Researcher: The target is the antitoxin PezA from Bacillota: MYKRIKELRKALHFTQQEFADRIGIKRNTIANYETGRNEPIDAVISLICKEFNVNERWLRTGEGEMFLQMTRDEEIAAFIGGALAKETDSFKKRFISMLARLKESDWEVLERMVAGIKKD

The starting antibody Fv, with its heavy (HC) and light (LC) chains each numbered sequentially, is: VH: EVQLVESGGGLVQPGGSLRLSCAASGFIFSHYSTHWVRQAPGKGLEWVASISNDDGGTSYADSVKGRFTISADTSKNTAYLQMNSLRAEDTAVYYCARRSKYGLLYWGQGTLVTVSS VL: DIQMTQSPSSLSASVGDRVTITCRASQSIYKYLAWYQQKPGKAPKLLIYSASNLQSGVPSRFSGSRSGTDFTLTISSLQPEDFATYYCQQYLRLPYTFGQGTKVEIK

Modeller: All structures and binding changes here are a computational model's predictions, not observations.

Researcher: The first step is HC S52L, in CDR-H2, where the serine only grazes target H13, F14 and T15. What happens?

Modeller: Predicted affinity is higher, and this becomes the parent sequence. Leucine rests against all three loop residues, probably filling space that serine leaves open. Elsewhere, HC S50 gains a hydrogen bond to target H13, while LC Y32 loses one to target E51.

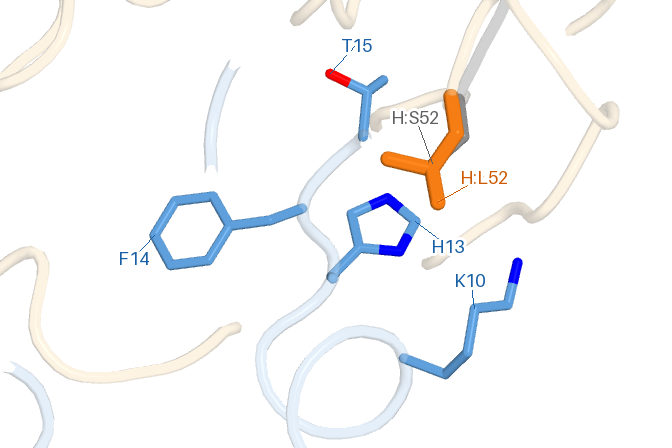
HC S52L beside target H13, F14 and T15, with the old side chain gray, the new one orange and the target blue. These views use one predicted model apiece and draw its polar contacts as dashes; the text goes by what most predictions agree on, which may be fewer bonds.

Researcher: What about HC Y32M/L52Y/R99K? Besides the leucine, that replaces Y32, lying against target Q17 and E18, and R99, which salt-bridges E18, touches F14 and hydrogen-bonds to the H13 backbone.

Modeller: It ranks far worse, with no reliable binding pose. Tyrosine may crowd the loop, and lysine may not bridge as arginine does, but the swaps cannot be separated.

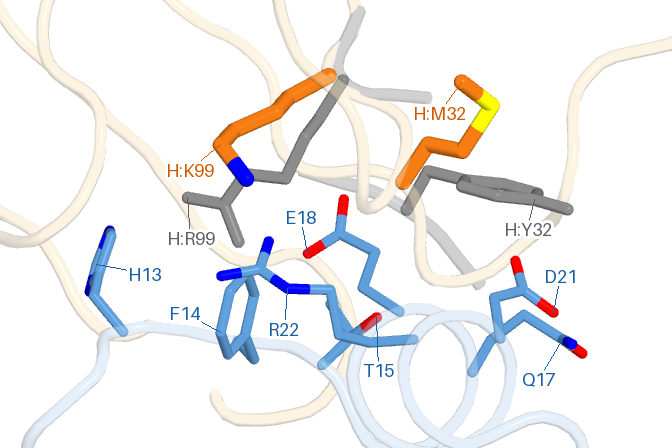
An overlay of HC R99K and Y32M near target H13, F14, Q17 and E18.

Researcher: Next is HC S59R/Y102H with LC Y30F. HC S59 brushes target H13, HC Y102 has no stable partner, and LC Y30 brushes target K50.

Modeller: This is a better predicted binder, so all three carry forward. HC R59 hydrogen-bonds to the target's K10 backbone and lies against H13, HC H102 meets target R22, and LC F30 sits on target N53 and M70. A few contacts disappear elsewhere, but the wider coverage plausibly outweighs them. No single swap can claim the gain.

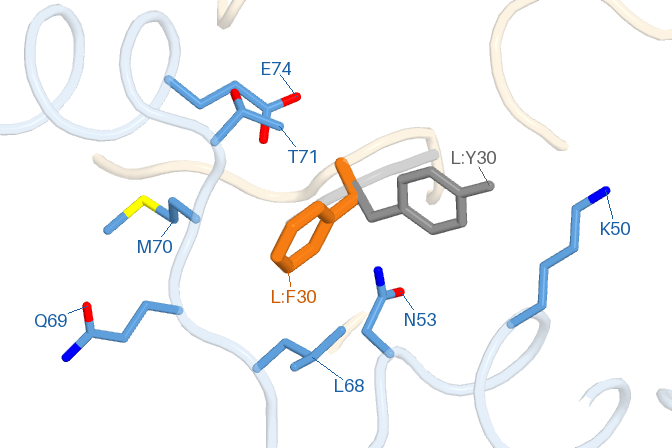
LC Y30F among target K50, N53 and M70.

Researcher: And HC Y32F alone, at the CDR-H1 tyrosine against target Q17 and E18?

Modeller: It scores level with the parent sequence, which stays. Phenylalanine keeps both contacts, suggesting that the hydroxyl adds little.

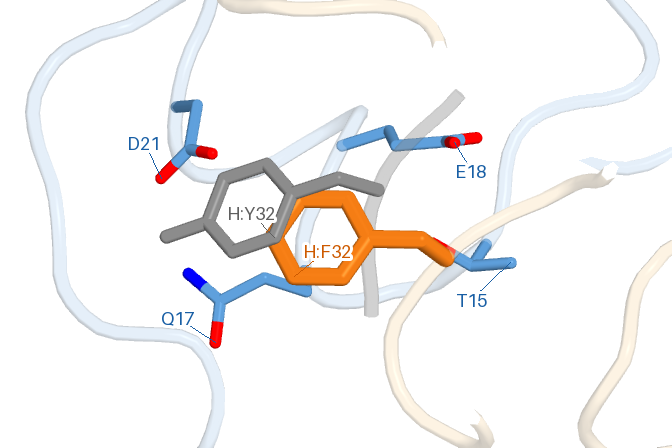
HC Y32F beside target Q17 and E18.

Researcher: Consider HC L52R/D55S/R99K. L52 covers target H13 to T15, D55 salt-bridges target K10, and R99 holds target E18 and the H13 backbone.

Modeller: Predicted affinity is far lower, and no dependable pose emerges. Removing an acid and adding a base near target K10 could be unfavorable, though the R99 swap may contribute too.

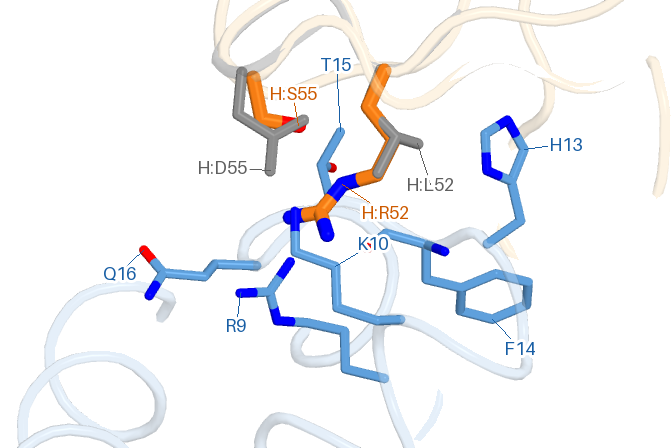
An overlay of HC L52R and D55S near target K10, H13, F14 and T15.

Researcher: How about HC S50T with LC F30Y/R93K? HC S50 hydrogen-bonds to target H13, LC F30 contacts target N53 and M70, and LC R93 touches target F67.

Modeller: The ranking is essentially unchanged, and the swaps are dropped. HC T50 touches target H13 without the hydrogen bond, LC Y30 gains one to target N53 but leaves M70, and LC K93 has no lasting partner. Small gains and losses may cancel.

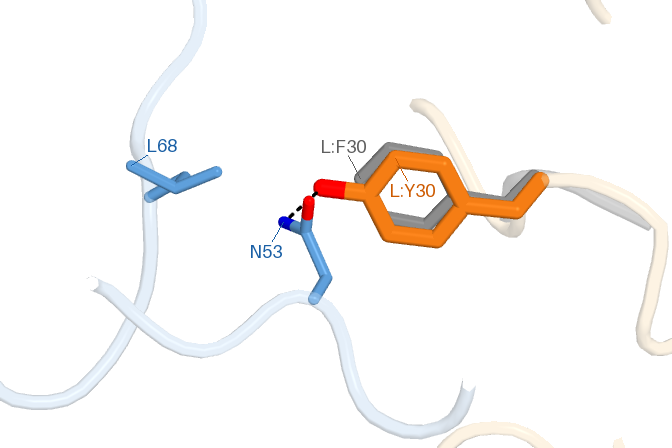
An overlay of LC F30Y near target N53 and L68.

Researcher: Take HC S33K/K101I with LC F30V. HC S33 hydrogen-bonds to target E18 through both backbone and side chain, HC K101 lies along target D21 and R22, and LC F30 meets target N53 and M70.

Modeller: That is expected to be a much weaker binder, and it cannot be placed with confidence. Lysine might seem to suit target E18, but it may not fit where serine does. The other swaps remove a charge and a ring, so the cause is uncertain.

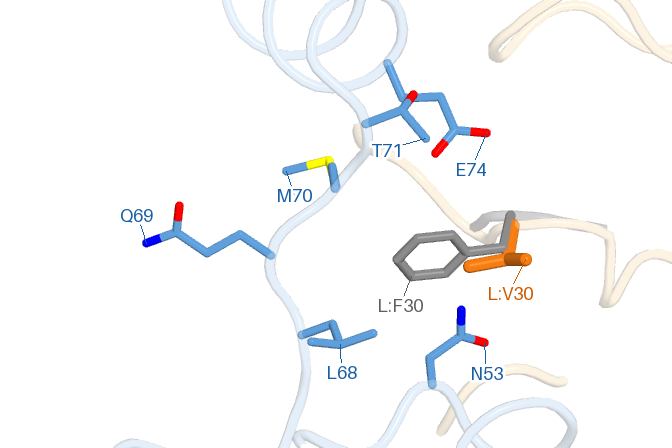
An overlay of LC F30V near target N53 and M70.

Researcher: What of HC R99Y/K101R with LC R93D? These replace the partners of target H13, F14 and E18, of D21 and R22, and of F67, respectively.

Modeller: It scores below the parent sequence. HC Y99 still touches target F14 and E18 and hydrogen-bonds to R22, but the salt bridge and the H13 backbone bond are gone, a likely cost of losing arginine. HC R101 bonds to the target's D21 backbone, and LC D93 makes no stable contact.

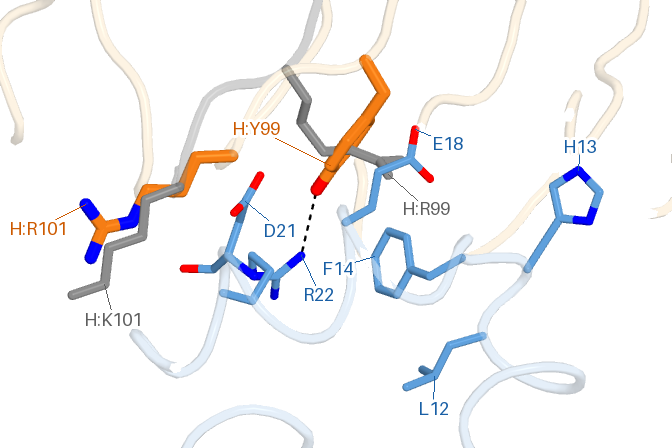
HC R99Y and K101R among target H13, F14, E18, D21 and R22.

Researcher: Now HC L52Y/H102D with LC F30D. HC L52 rests on the target's H13 loop, HC H102 on target R22, and LC F30 on target N53 and M70.

Modeller: It is a far poorer predicted binder, without a credible pose. Both designs with HC Y52 behave this way, which fits crowding without proving it. Aspartate at LC 30 also seems a poor match for a methionine.

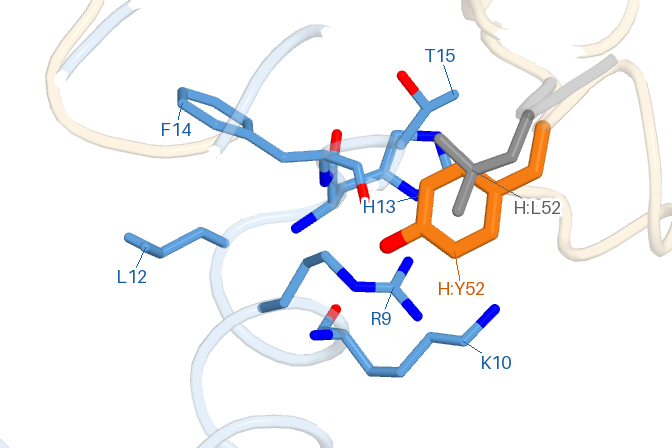
An overlay of HC L52Y near target H13, F14 and T15.

Researcher: And LC S28K alone? That CDR-L1 serine touches target M70.

Modeller: Predicted affinity is about the same, so the parent sequence stands. Lysine trades that contact for a salt bridge with target E74. Such a pair may gain little if water already surrounds both charges.

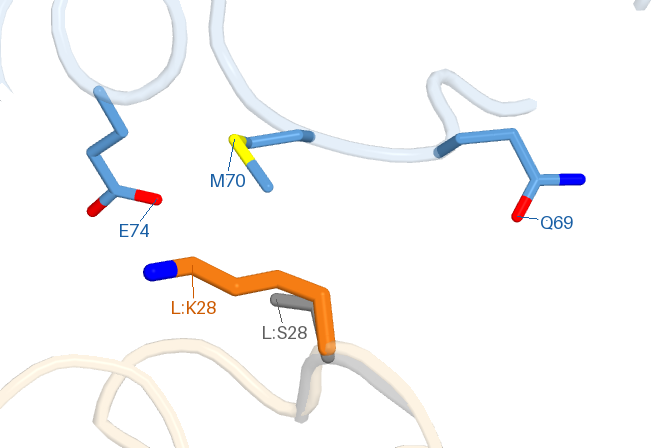
An overlay of LC S28K near target M70 and E74.

Researcher: Next comes HC S100G/G103S with LC Y32N. Neither CDR-H3 residue has a steady target contact, while LC Y32 hydrogen-bonds to target N53 and the E51 backbone.

Modeller: This ranks better and becomes the parent sequence. LC N32 keeps only the bond to target N53, LC F30 picks up target L68, and the new HC residues still have no stable partner. The contacts do not really explain the gain, though moving the glycine might help CDR-H3 settle.

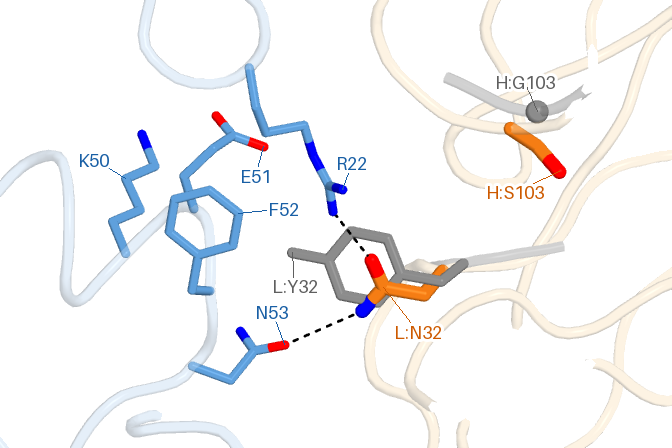
LC Y32N and HC G103S near target R22, E51 and N53.

Researcher: What about HC S33N/D55E with LC F30Y? HC S33 bonds to target E18, HC D55 pairs with target K10, and LC F30 now spans target N53 and L68 to T71.

Modeller: It is expected to be a weaker binder. Yet HC N33 keeps its bonds to target E18 and adds one to the H13 backbone, and HC E55 pairs with both target R9 and K10. The cost may lie with HC R99, which loses its bond to that same backbone, or with LC Y30, which bonds to the target's L68 backbone but leaves Q69 to T71.

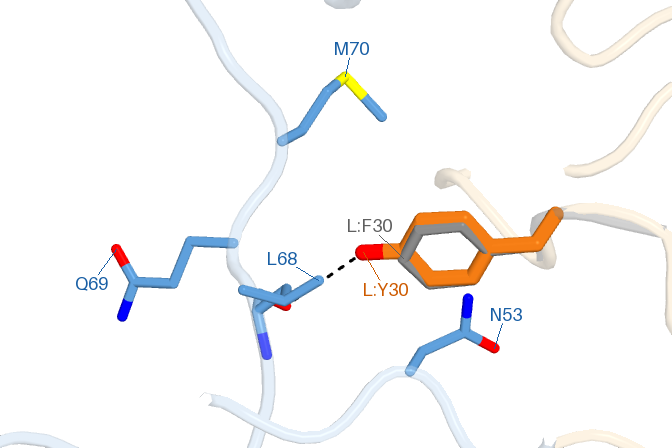
An overlay of LC F30Y near target N53, L68, Q69 and M70.

Researcher: Then HC R99G alone, replacing the CDR-H3 arginine that engages target H13, F14 and E18?

Modeller: Predicted affinity is lower. Glycine hardly reaches target E18, and LC N32 also loses its bond to target N53. This isolates the arginine, whose charge and reach probably both matter. The drop is smaller than in either design with HC R99K, so their other swaps may share the blame.

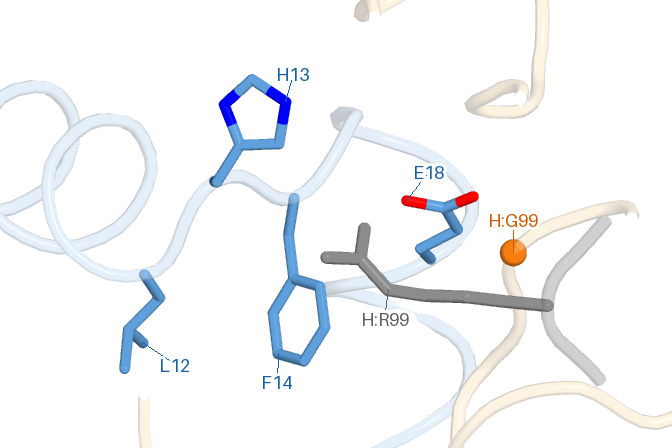
HC R99G beside target H13, F14 and E18.

Researcher: Consider HC S33R/L52S/K101W. S33 bonds to target E18, L52 covers target H13 to T15, and K101 lies along target D21 and R22.

Modeller: It scores far below the parent sequence, and the pose shifts. HC R33 contacts target H13 and E18, but HC S52 only skims target T15, and HC W101 keeps just target D21. HC S50, R59 and R99 all lose hydrogen bonds. Bulk at HC 33, together with the missing leucine, plausibly unseats the target loop.

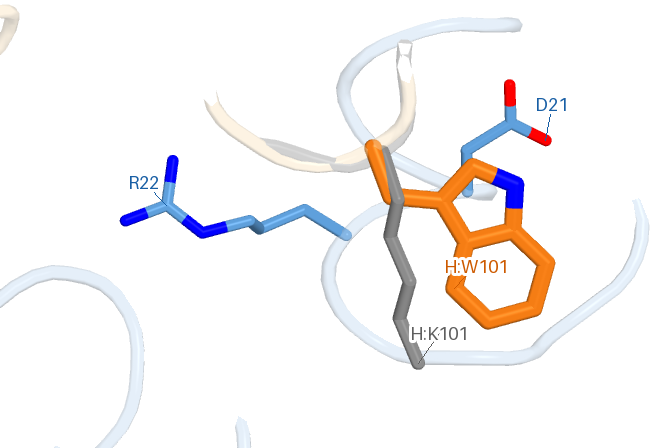
HC K101W beside target D21 and R22.

Researcher: And HC K101R with LC S28V/L92F? HC K101 contacts target D21 and R22, LC S28 grazes target Q69 and E74, and LC L92 grazes target L12 and N53.

Modeller: It ranks alongside the parent sequence and is not kept. HC R101 bonds to the target's D21 backbone but leaves R22, LC V28 brushes target M70, and LC F92 rests on target N53. These look like roughly even exchanges.

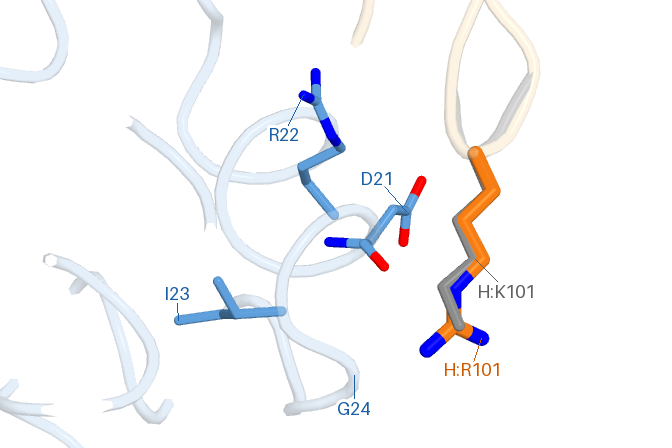
An overlay of HC K101R near target D21 and R22.

Researcher: Which design is best overall, and what does this target want?

Modeller: The best carries HC S52L/S59R/S100G/Y102H/G103S and LC Y30F/Y32N. It is a far better predicted binder than the start, with a confidently modelled interface: VH: EVQLVESGGGLVQPGGSLRLSCAASGFIFSHYSTHWVRQAPGKGLEWVASILNDDGGTRYADSVKGRFTISADTSKNTAYLQMNSLRAEDTAVYYCARRGKHSLLYWGQGTLVTVSS VL: DIQMTQSPSSLSASVGDRVTITCRASQSIFKNLAWYQQKPGKAPKLLIYSASNLQSGVPSRFSGSRSGTDFTLTISSLQPEDFATYYCQQYLRLPYTFGQGTKVEIK

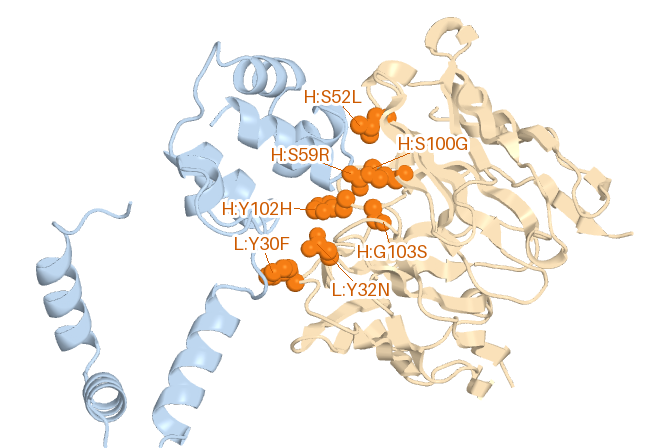
The final complex, with the target pale blue, the binder pale orange and the changed side chains as orange spheres.

The predictions favor a close heavy-chain fit around the target's H13 loop and E18. Single swaps support leucine at HC 52 and arginine at HC 99, and suggest that either tyrosine or phenylalanine serves at HC 32. HC H31 and S33 add hydrogen bonds to target T15, Q17 and E18.

Evidence for the rest comes from combined swaps. It favors an acid at HC 55 facing target K10, arginine at HC 59, a base at HC 101 beside target D21, and histidine at HC 102 against target R22. In the light chain it favors phenylalanine at 30 across target L68 to T71, and asparagine at 32 bonding to target N53.

The predictions argue against replacing HC R99 and, less directly, against large residues at HC 33 or tyrosine or arginine at HC 52. An added salt bridge or hydrogen bond does not by itself raise predicted affinity, so the central fit is the thing to preserve.